Engineer: The target is a bacterial carrier domain-containing protein: MFQPLDSPQPKQLPRTVEEVVDILFSDLLLRDRVIMATLSEEELDSSVYLALAKSIRKEFGLYNGNDHLIESCRSYLGREYDSFEDPAMVIIKELWRKIRANHHLRLVKA

The starting minibinder, our first parent, is: SNEIEVEIPVKKNDKGLKKLTKAAKKIAKKLSKKKRKKLFARLKRAIEEIRESKDDGFTVNILVMPTMVAFVLESKGDPRVVVAL

This is the structural model for those sequences.
Amino acid sequence: MFQPLDSPQPKQLPRTVEEVVDILFSDLLLRDRVIMATLSEEELDSSVYLALAKSIRKEFGLYNGNDHLIESCRSYLGREYDSFEDPAMVIIKELWRKIRANHHLRLVKA
Amino acid sequence: SNEIEVEIPVKKNDKGLKKLTKAAKKIAKKLSKKKRKKLFARLKRAIEEIRESKDDGFTVNILVMPTMVAFVLESKGDPRVVVAL
């Protein structure tokens, strides 16, 4: 379904959830963005988590030296996210929220 | 696998809409009754969106996945992507 992102690793790794989400949003194929737009928040774990978390770890150093990104993910915990939510899932949920709020993607019900 | 993705260039005219419909019918032969019903309902909505649009050329993606059936409409004159689901 979702393929790993195949782009050059940036010279400087992104330091915040927002930066990673922007990169992912611009790099995802349209079909993958549409698929995510149709998922409920609960379906993210079963449908996209494994592939996206792998790509996030590989491309952005999550859990592999990018301490700023980890700290950014943790800043979301205990507010709108469960205090033990996986940092990768924080990024994925924020991406999902951006996709669903995108004024360039209009969902029409049949 | 059990996923279908078909991309179809479609002009806003009878020939283009028949081309889209033919592609949907070919896909429908591979689907359960429940998904066929969803596919044709969403096809009808996609055609309505194409006819109401100011643009005359579209790239249409038909997506059939375990959890969804969708038509994705892209045109050159409108930066917005319309998804019938």

Where do they meet?

Analyst: The target offers a helical patch, with Leu30, Arg31, Val34, Ile35 and Thr38, beside a strand running from His104 to Val108. The binder faces these with its sheet and second helix. Every structure and binding outcome here is computed from a modelled interface, not measured.

Engineer: Does the binder's R80P mutant hold the target more tightly than the parent?

Analyst: No, predicted binding is weaker. Arg80, on the binder's fourth strand, rests against target His104, whereas the mutant has no reliable pose. Proline lacks an amide hydrogen and restricts the backbone, so it probably distorts the strand.

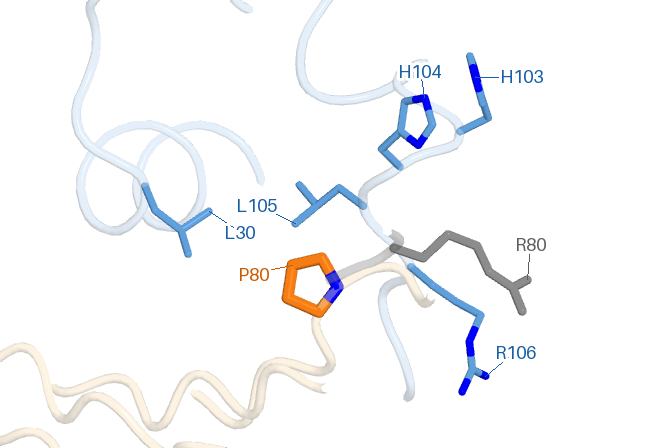
R80P near target His103, His104 and Arg106, with the old side chain gray, the new one orange and target residues blue. Each close-up shows one of several predicted models, with close polar atoms joined by dashes; the text follows the consensus of the predictions, so the two can differ.

Engineer: With L63H, M65R and E74Q, is binding tightened or loosened?

Analyst: Loosened, by the prediction. In the binder's sheet, Leu63 covers target Arg31 and Val34, Met65 meets target Ile35, and Glu74 grazes target Leu30. The mutant cannot be placed confidently. Polar replacements may suit this largely greasy patch poorly, though no swap is isolated.

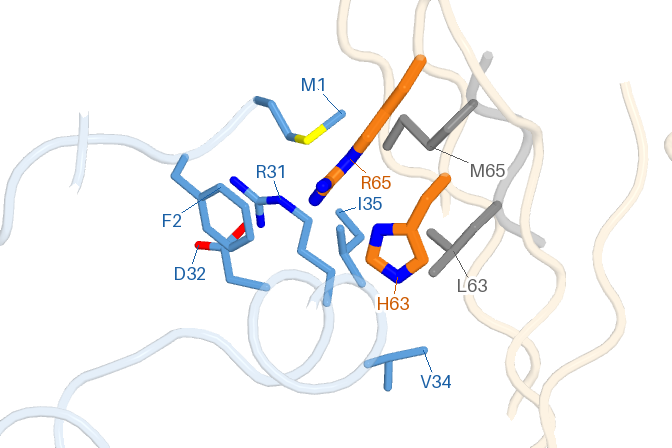
M65R and L63H beside target Arg31, Asp32, Val34 and Ile35.

Engineer: How would you tag R45A: better, worse or tie?

Analyst: Better, as predicted binding goes, and it becomes the parent. Arg45, on the binder's second helix, touches target Val108 and Ala110 and hydrogen-bonds to the target's Lys109 backbone, but sits near the positive target Arg106. Alanine gives up most of that contact, while binder Glu48 gains a salt bridge to target Arg106 and binder Val81 reaches target His103. Relieving charge repulsion probably outweighs the losses.

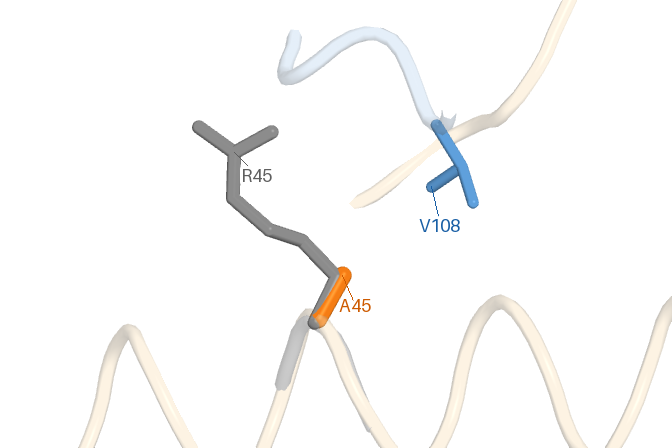
R45A beside target Val108.

Engineer: Does E3Y with E7R bind more tightly than this new parent?

Analyst: No, computed binding is essentially unchanged. Binder loop residue 3 trades a salt bridge with target Arg31 for tyrosine packing against it, perhaps an even exchange. Binder position 7, on the first strand, makes no lasting contact either way. Binder Val82 gains contacts as Val81 leaves target His103. Neither swap is kept.

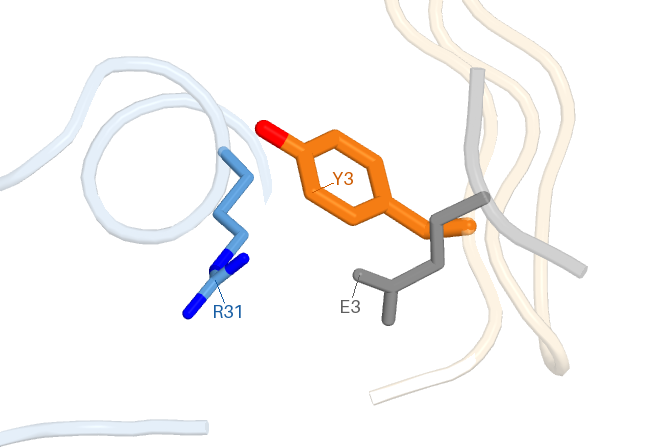
E3Y beside target Arg31.

Engineer: Does V82T tighten or loosen binding?

Analyst: Seemingly neither, in the model. Val82, on the binder's fourth strand, only brushes target Arg106 and Val108, and threonine only brushes target His104. Such light contact probably tolerates a polar residue of similar shape. The parent stays.

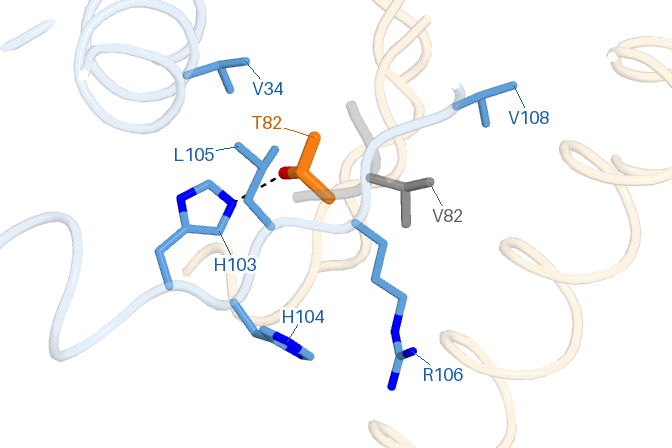
V82T near target His104, Arg106 and Val108.

Engineer: Better, worse or tie for A41L, M65I and L85P together?

Analyst: Far worse, the prediction says. The binder's helical Ala41 skims target Val108, its Met65 lies against target Arg31 and Ile35, and its terminal Leu85 meets target Thr38 and Leu107. No dependable pose remains. Added bulk, branching or proline's rigidity could each spoil the fit, but their effects cannot be separated.

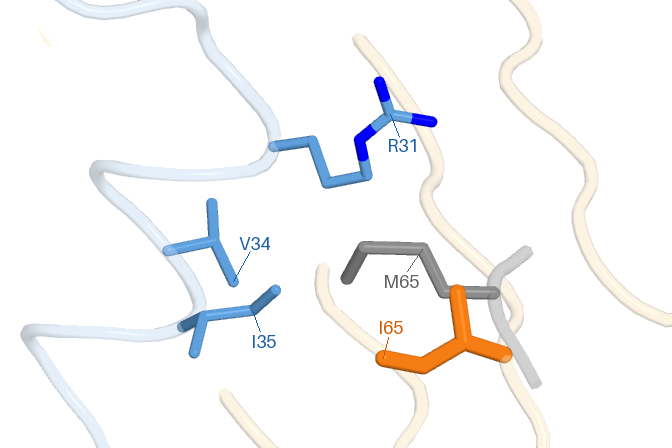
M65I beside target Arg31, Val34 and Ile35.

Engineer: Is L63M with V83L a tighter binder than the parent?

Analyst: No, modelled binding is far weaker. Binder Leu63 sits against target Leu30 and Val34, and binder Val83, on the fourth strand, against target Leu105. The mutant's placement is uncertain. Both swaps remain hydrophobic, which suggests shape matters at one or both positions.

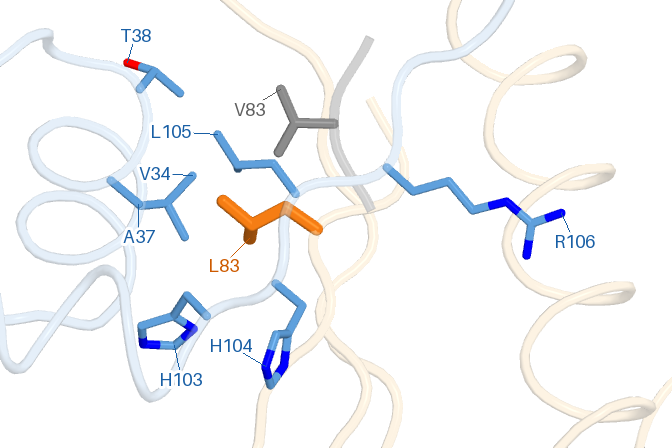
V83L near target Val34, Thr38 and Leu105.

Engineer: With V81Y, is binding tightened or loosened?

Analyst: Loosened, by the look of the model. Val81, on the binder's fourth strand, nestles among target Val34, His103 and Leu105, where helix and strand meet. Tyrosine yields no trustworthy pose, and its ring is probably too large for that space.

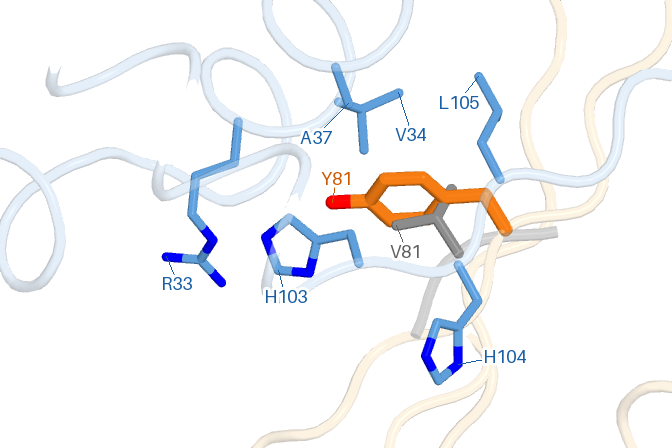
V81Y among target Val34, His103 and Leu105.

Engineer: Which tag fits E5Q, D78P and R80I: better, worse or tie?

Analyst: Better, by a large predicted margin, and all three carry forward. In a binder loop, Asp78 has no stable contact, whereas Pro78 leans on target His104. Binder position 80 goes from grazing that histidine to packing against target Arg106, while position 5, on the first strand, stays marginal. Binder Lys35 gains target Val108 and Ala110, and binder Arg42 hydrogen-bonds to the target's Leu107 backbone, though binder Glu48 loses its salt bridge. Proline may steady the loop and isoleucine favor the strand, but the credit belongs to the set.

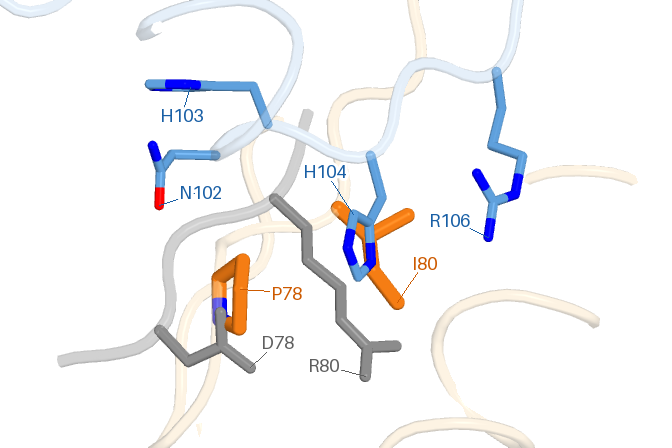
R80I and D78P near target His103, His104 and Arg106.

Engineer: Do P78N, V81F and V82I together give tighter binding than that parent?

Analyst: No, binding is expected to weaken. Binder Asn78 loses proline's contact with target His104, and binder Ile82 only skims target Arg106, which valine packs against. Binder Phe81 keeps the backbone hydrogen bonds to target His104 and Arg106 and adds contact with target Ala37. Binder Lys35 and Arg42 lose their recent gains as Glu48 and Glu49 engage target Arg106. The losses may dominate, but no single swap can be blamed.

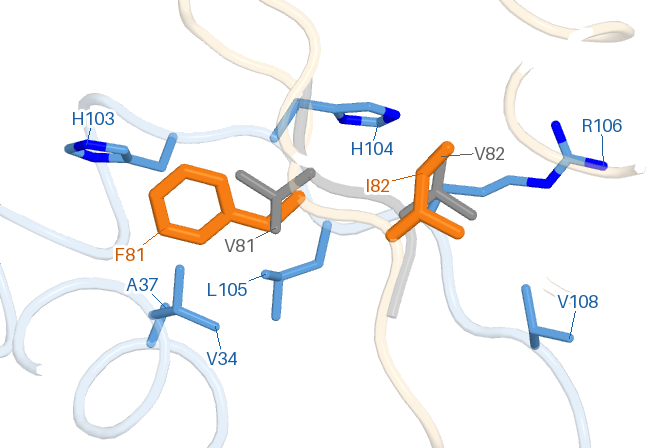
V81F and V82I near target Val34, Ala37, Leu105 and Arg106.

Engineer: Is binding tightened or loosened by L85Y?

Analyst: Loosened, the model suggests. The binder's last residue grazes target Val108 as leucine, and tyrosine adds only glancing contact with target Thr38 and Leu107. The cost may lie elsewhere: binder Glu3 loses its bridge to target Arg31, and binder Met68 leaves target Ile35.

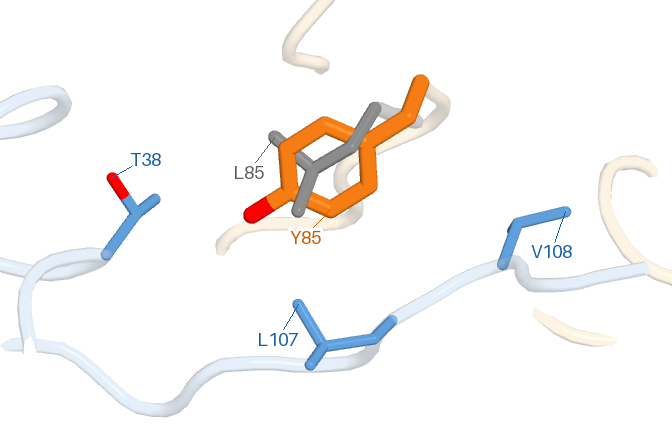
L85Y near target Thr38, Leu107 and Val108.

Engineer: Tag A70L as better, worse or tie.

Analyst: Far worse, by prediction. Ala70, on the binder's third strand, just reaches target Val34, and leucine leaves no convincing pose. A small side chain probably lets the sheet lie close to the target's helix.

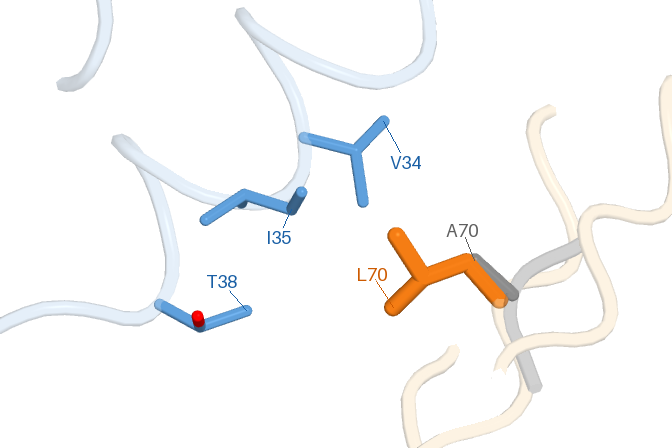
A70L facing target Val34, Ile35 and Thr38.

Engineer: Does the mutant with P78E and V81M bind more tightly?

Analyst: No, predicted binding is much weaker. The swaps replace the binder's proline against target His104 and its valine among target Val34, His103 and Leu105, and the resulting pose is unreliable. A longer side chain at binder position 81 may fit badly, but losing proline could also account for it.

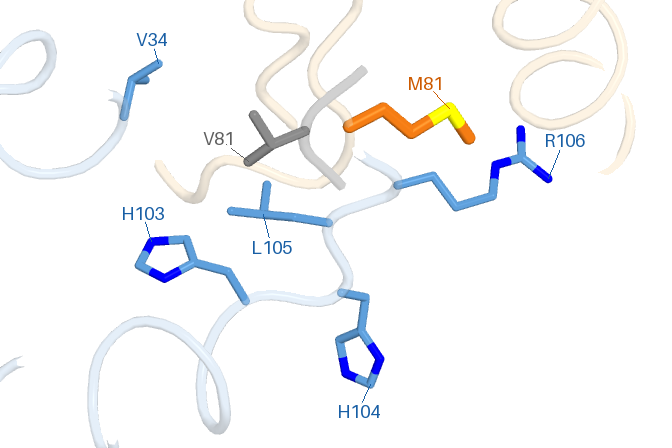
V81M among target Val34, His103 and Leu105.

Engineer: With E3R, tightened or loosened?

Analyst: Greatly loosened, as modelled. Binder Glu3 pairs with target Arg31, whereas arginine only brushes target Ile35 and Ser47. The binder shifts, gaining some packing but losing its Lys35 contacts and Arg42 hydrogen bond. Turning attraction into repulsion probably drives the move.

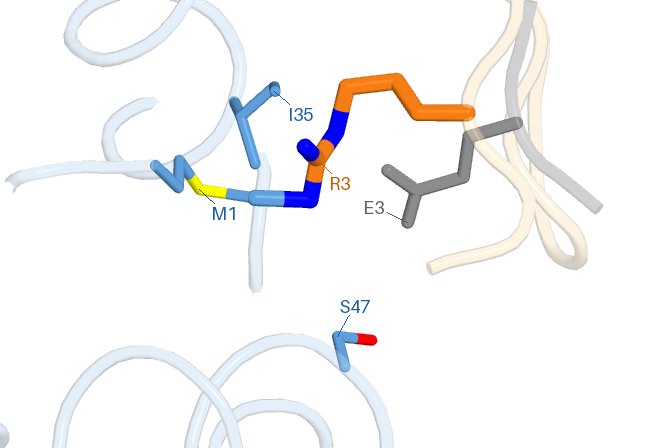
E3R with target Met1, Ile35 and Ser47.

Engineer: Is M68I better, worse or a tie?

Analyst: Worse, in the prediction. Met68, on the binder's third strand, lies across target Ile35 and Thr38, which isoleucine hardly reaches. Binder Leu85 picks up target Thr38, but that apparently cannot replace methionine's longer, flexible side chain.

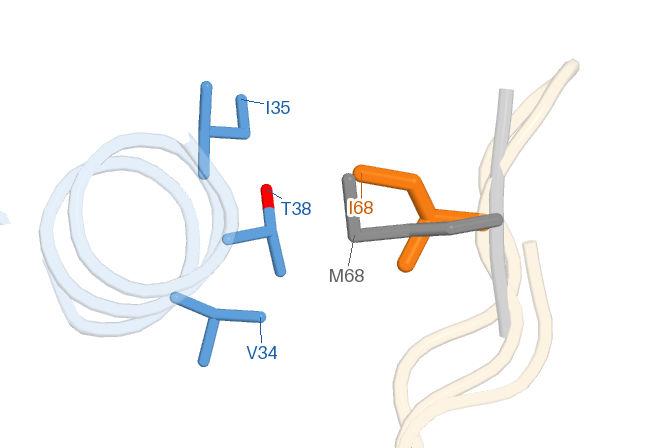
M68I beside target Val34, Ile35 and Thr38.

Engineer: Does P78S bind more tightly than the parent?

Analyst: No, computed binding is far weaker. Serine loses the binder loop's contact with target His104, and the pose moves. New packing appears elsewhere, but the binder's Lys35 contacts and Arg42 hydrogen bond go. This lone swap shows that proline matters in this parent, perhaps through stiffness as well as packing.

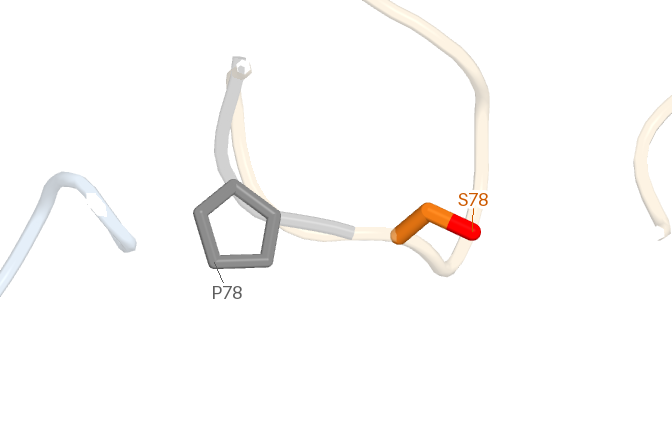
P78S, with no target residue close enough to be drawn.

Engineer: With E3Y and R42A, is binding tightened or loosened?

Analyst: Tightened, by the prediction, and both swaps are kept. Binder Tyr3 packs against target Arg31 in place of the salt bridge. Binder Ala42 gives up the hydrogen bond to target Leu107 and most contact with target Val108. Along that binder helix, Lys38 and Ala41 now meet target Ala110 and Ala45 meets target Arg106, while the binder's Lys35 and Pro78 contacts lapse. A smaller residue may let the helix settle closer. The earlier tie involving E3Y points toward R42A, but it comes from another parent and includes E7R.

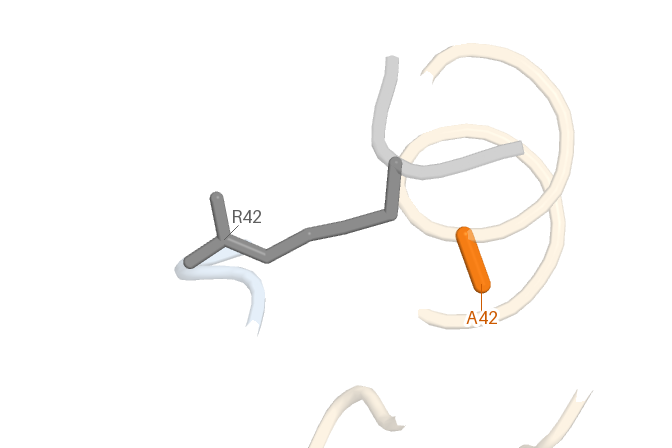
R42A, with no target residue near enough to be drawn.

Engineer: Which design ranks best overall?

Analyst: That mutant, carrying E3Y, E5Q, R42A, R45A, D78P and R80I. It has a confidently modelled interface and is predicted to bind far better than the start. Its sequence is: SNYIQVEIPVKKNDKGLKKLTKAAKKIAKKLSKKKRKKLFAALKAAIEEIRESKDDGFTVNILVMPTMVAFVLESKGPPIVVVAL

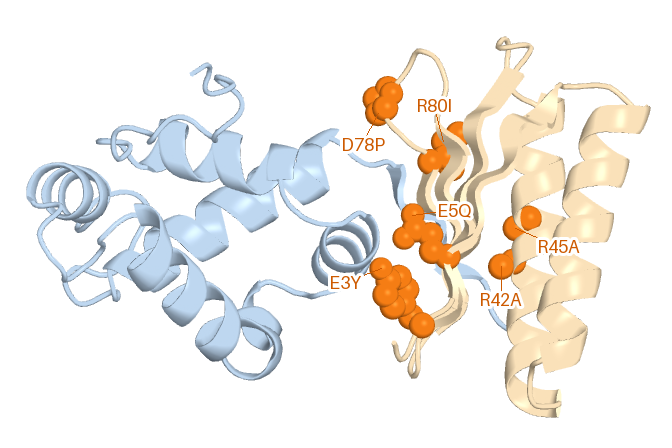
The whole final complex, with the target pale blue, the binder pale orange and side chains that differ from the start as orange spheres.

Engineer: What does this target want from a binder?

Analyst: The predictions favor strand pairing beside a closely fitted hydrophobic patch. Binder Pro79, Val81 and Val83 form backbone hydrogen bonds along target His104, Arg106 and Val108. Compact valines suit binder positions 81 and 83, with proline at 78 and isoleucine accepted at 80. Against the target's helix, the favored binder residues are Leu63, flexible Met65 and Met68, and small Ala70.

On the binder's second helix, they favor alanine at 45, probably also at 42, with Glu48 and Glu49 pairing with target Arg106. Binder position 3 can meet target Arg31 with glutamate or tyrosine. They disfavor arginine at binder positions 3 and 45, near the target's own arginines, along with proline at 80, shorter reach at 68, and extra bulk at 70, 81 or 85.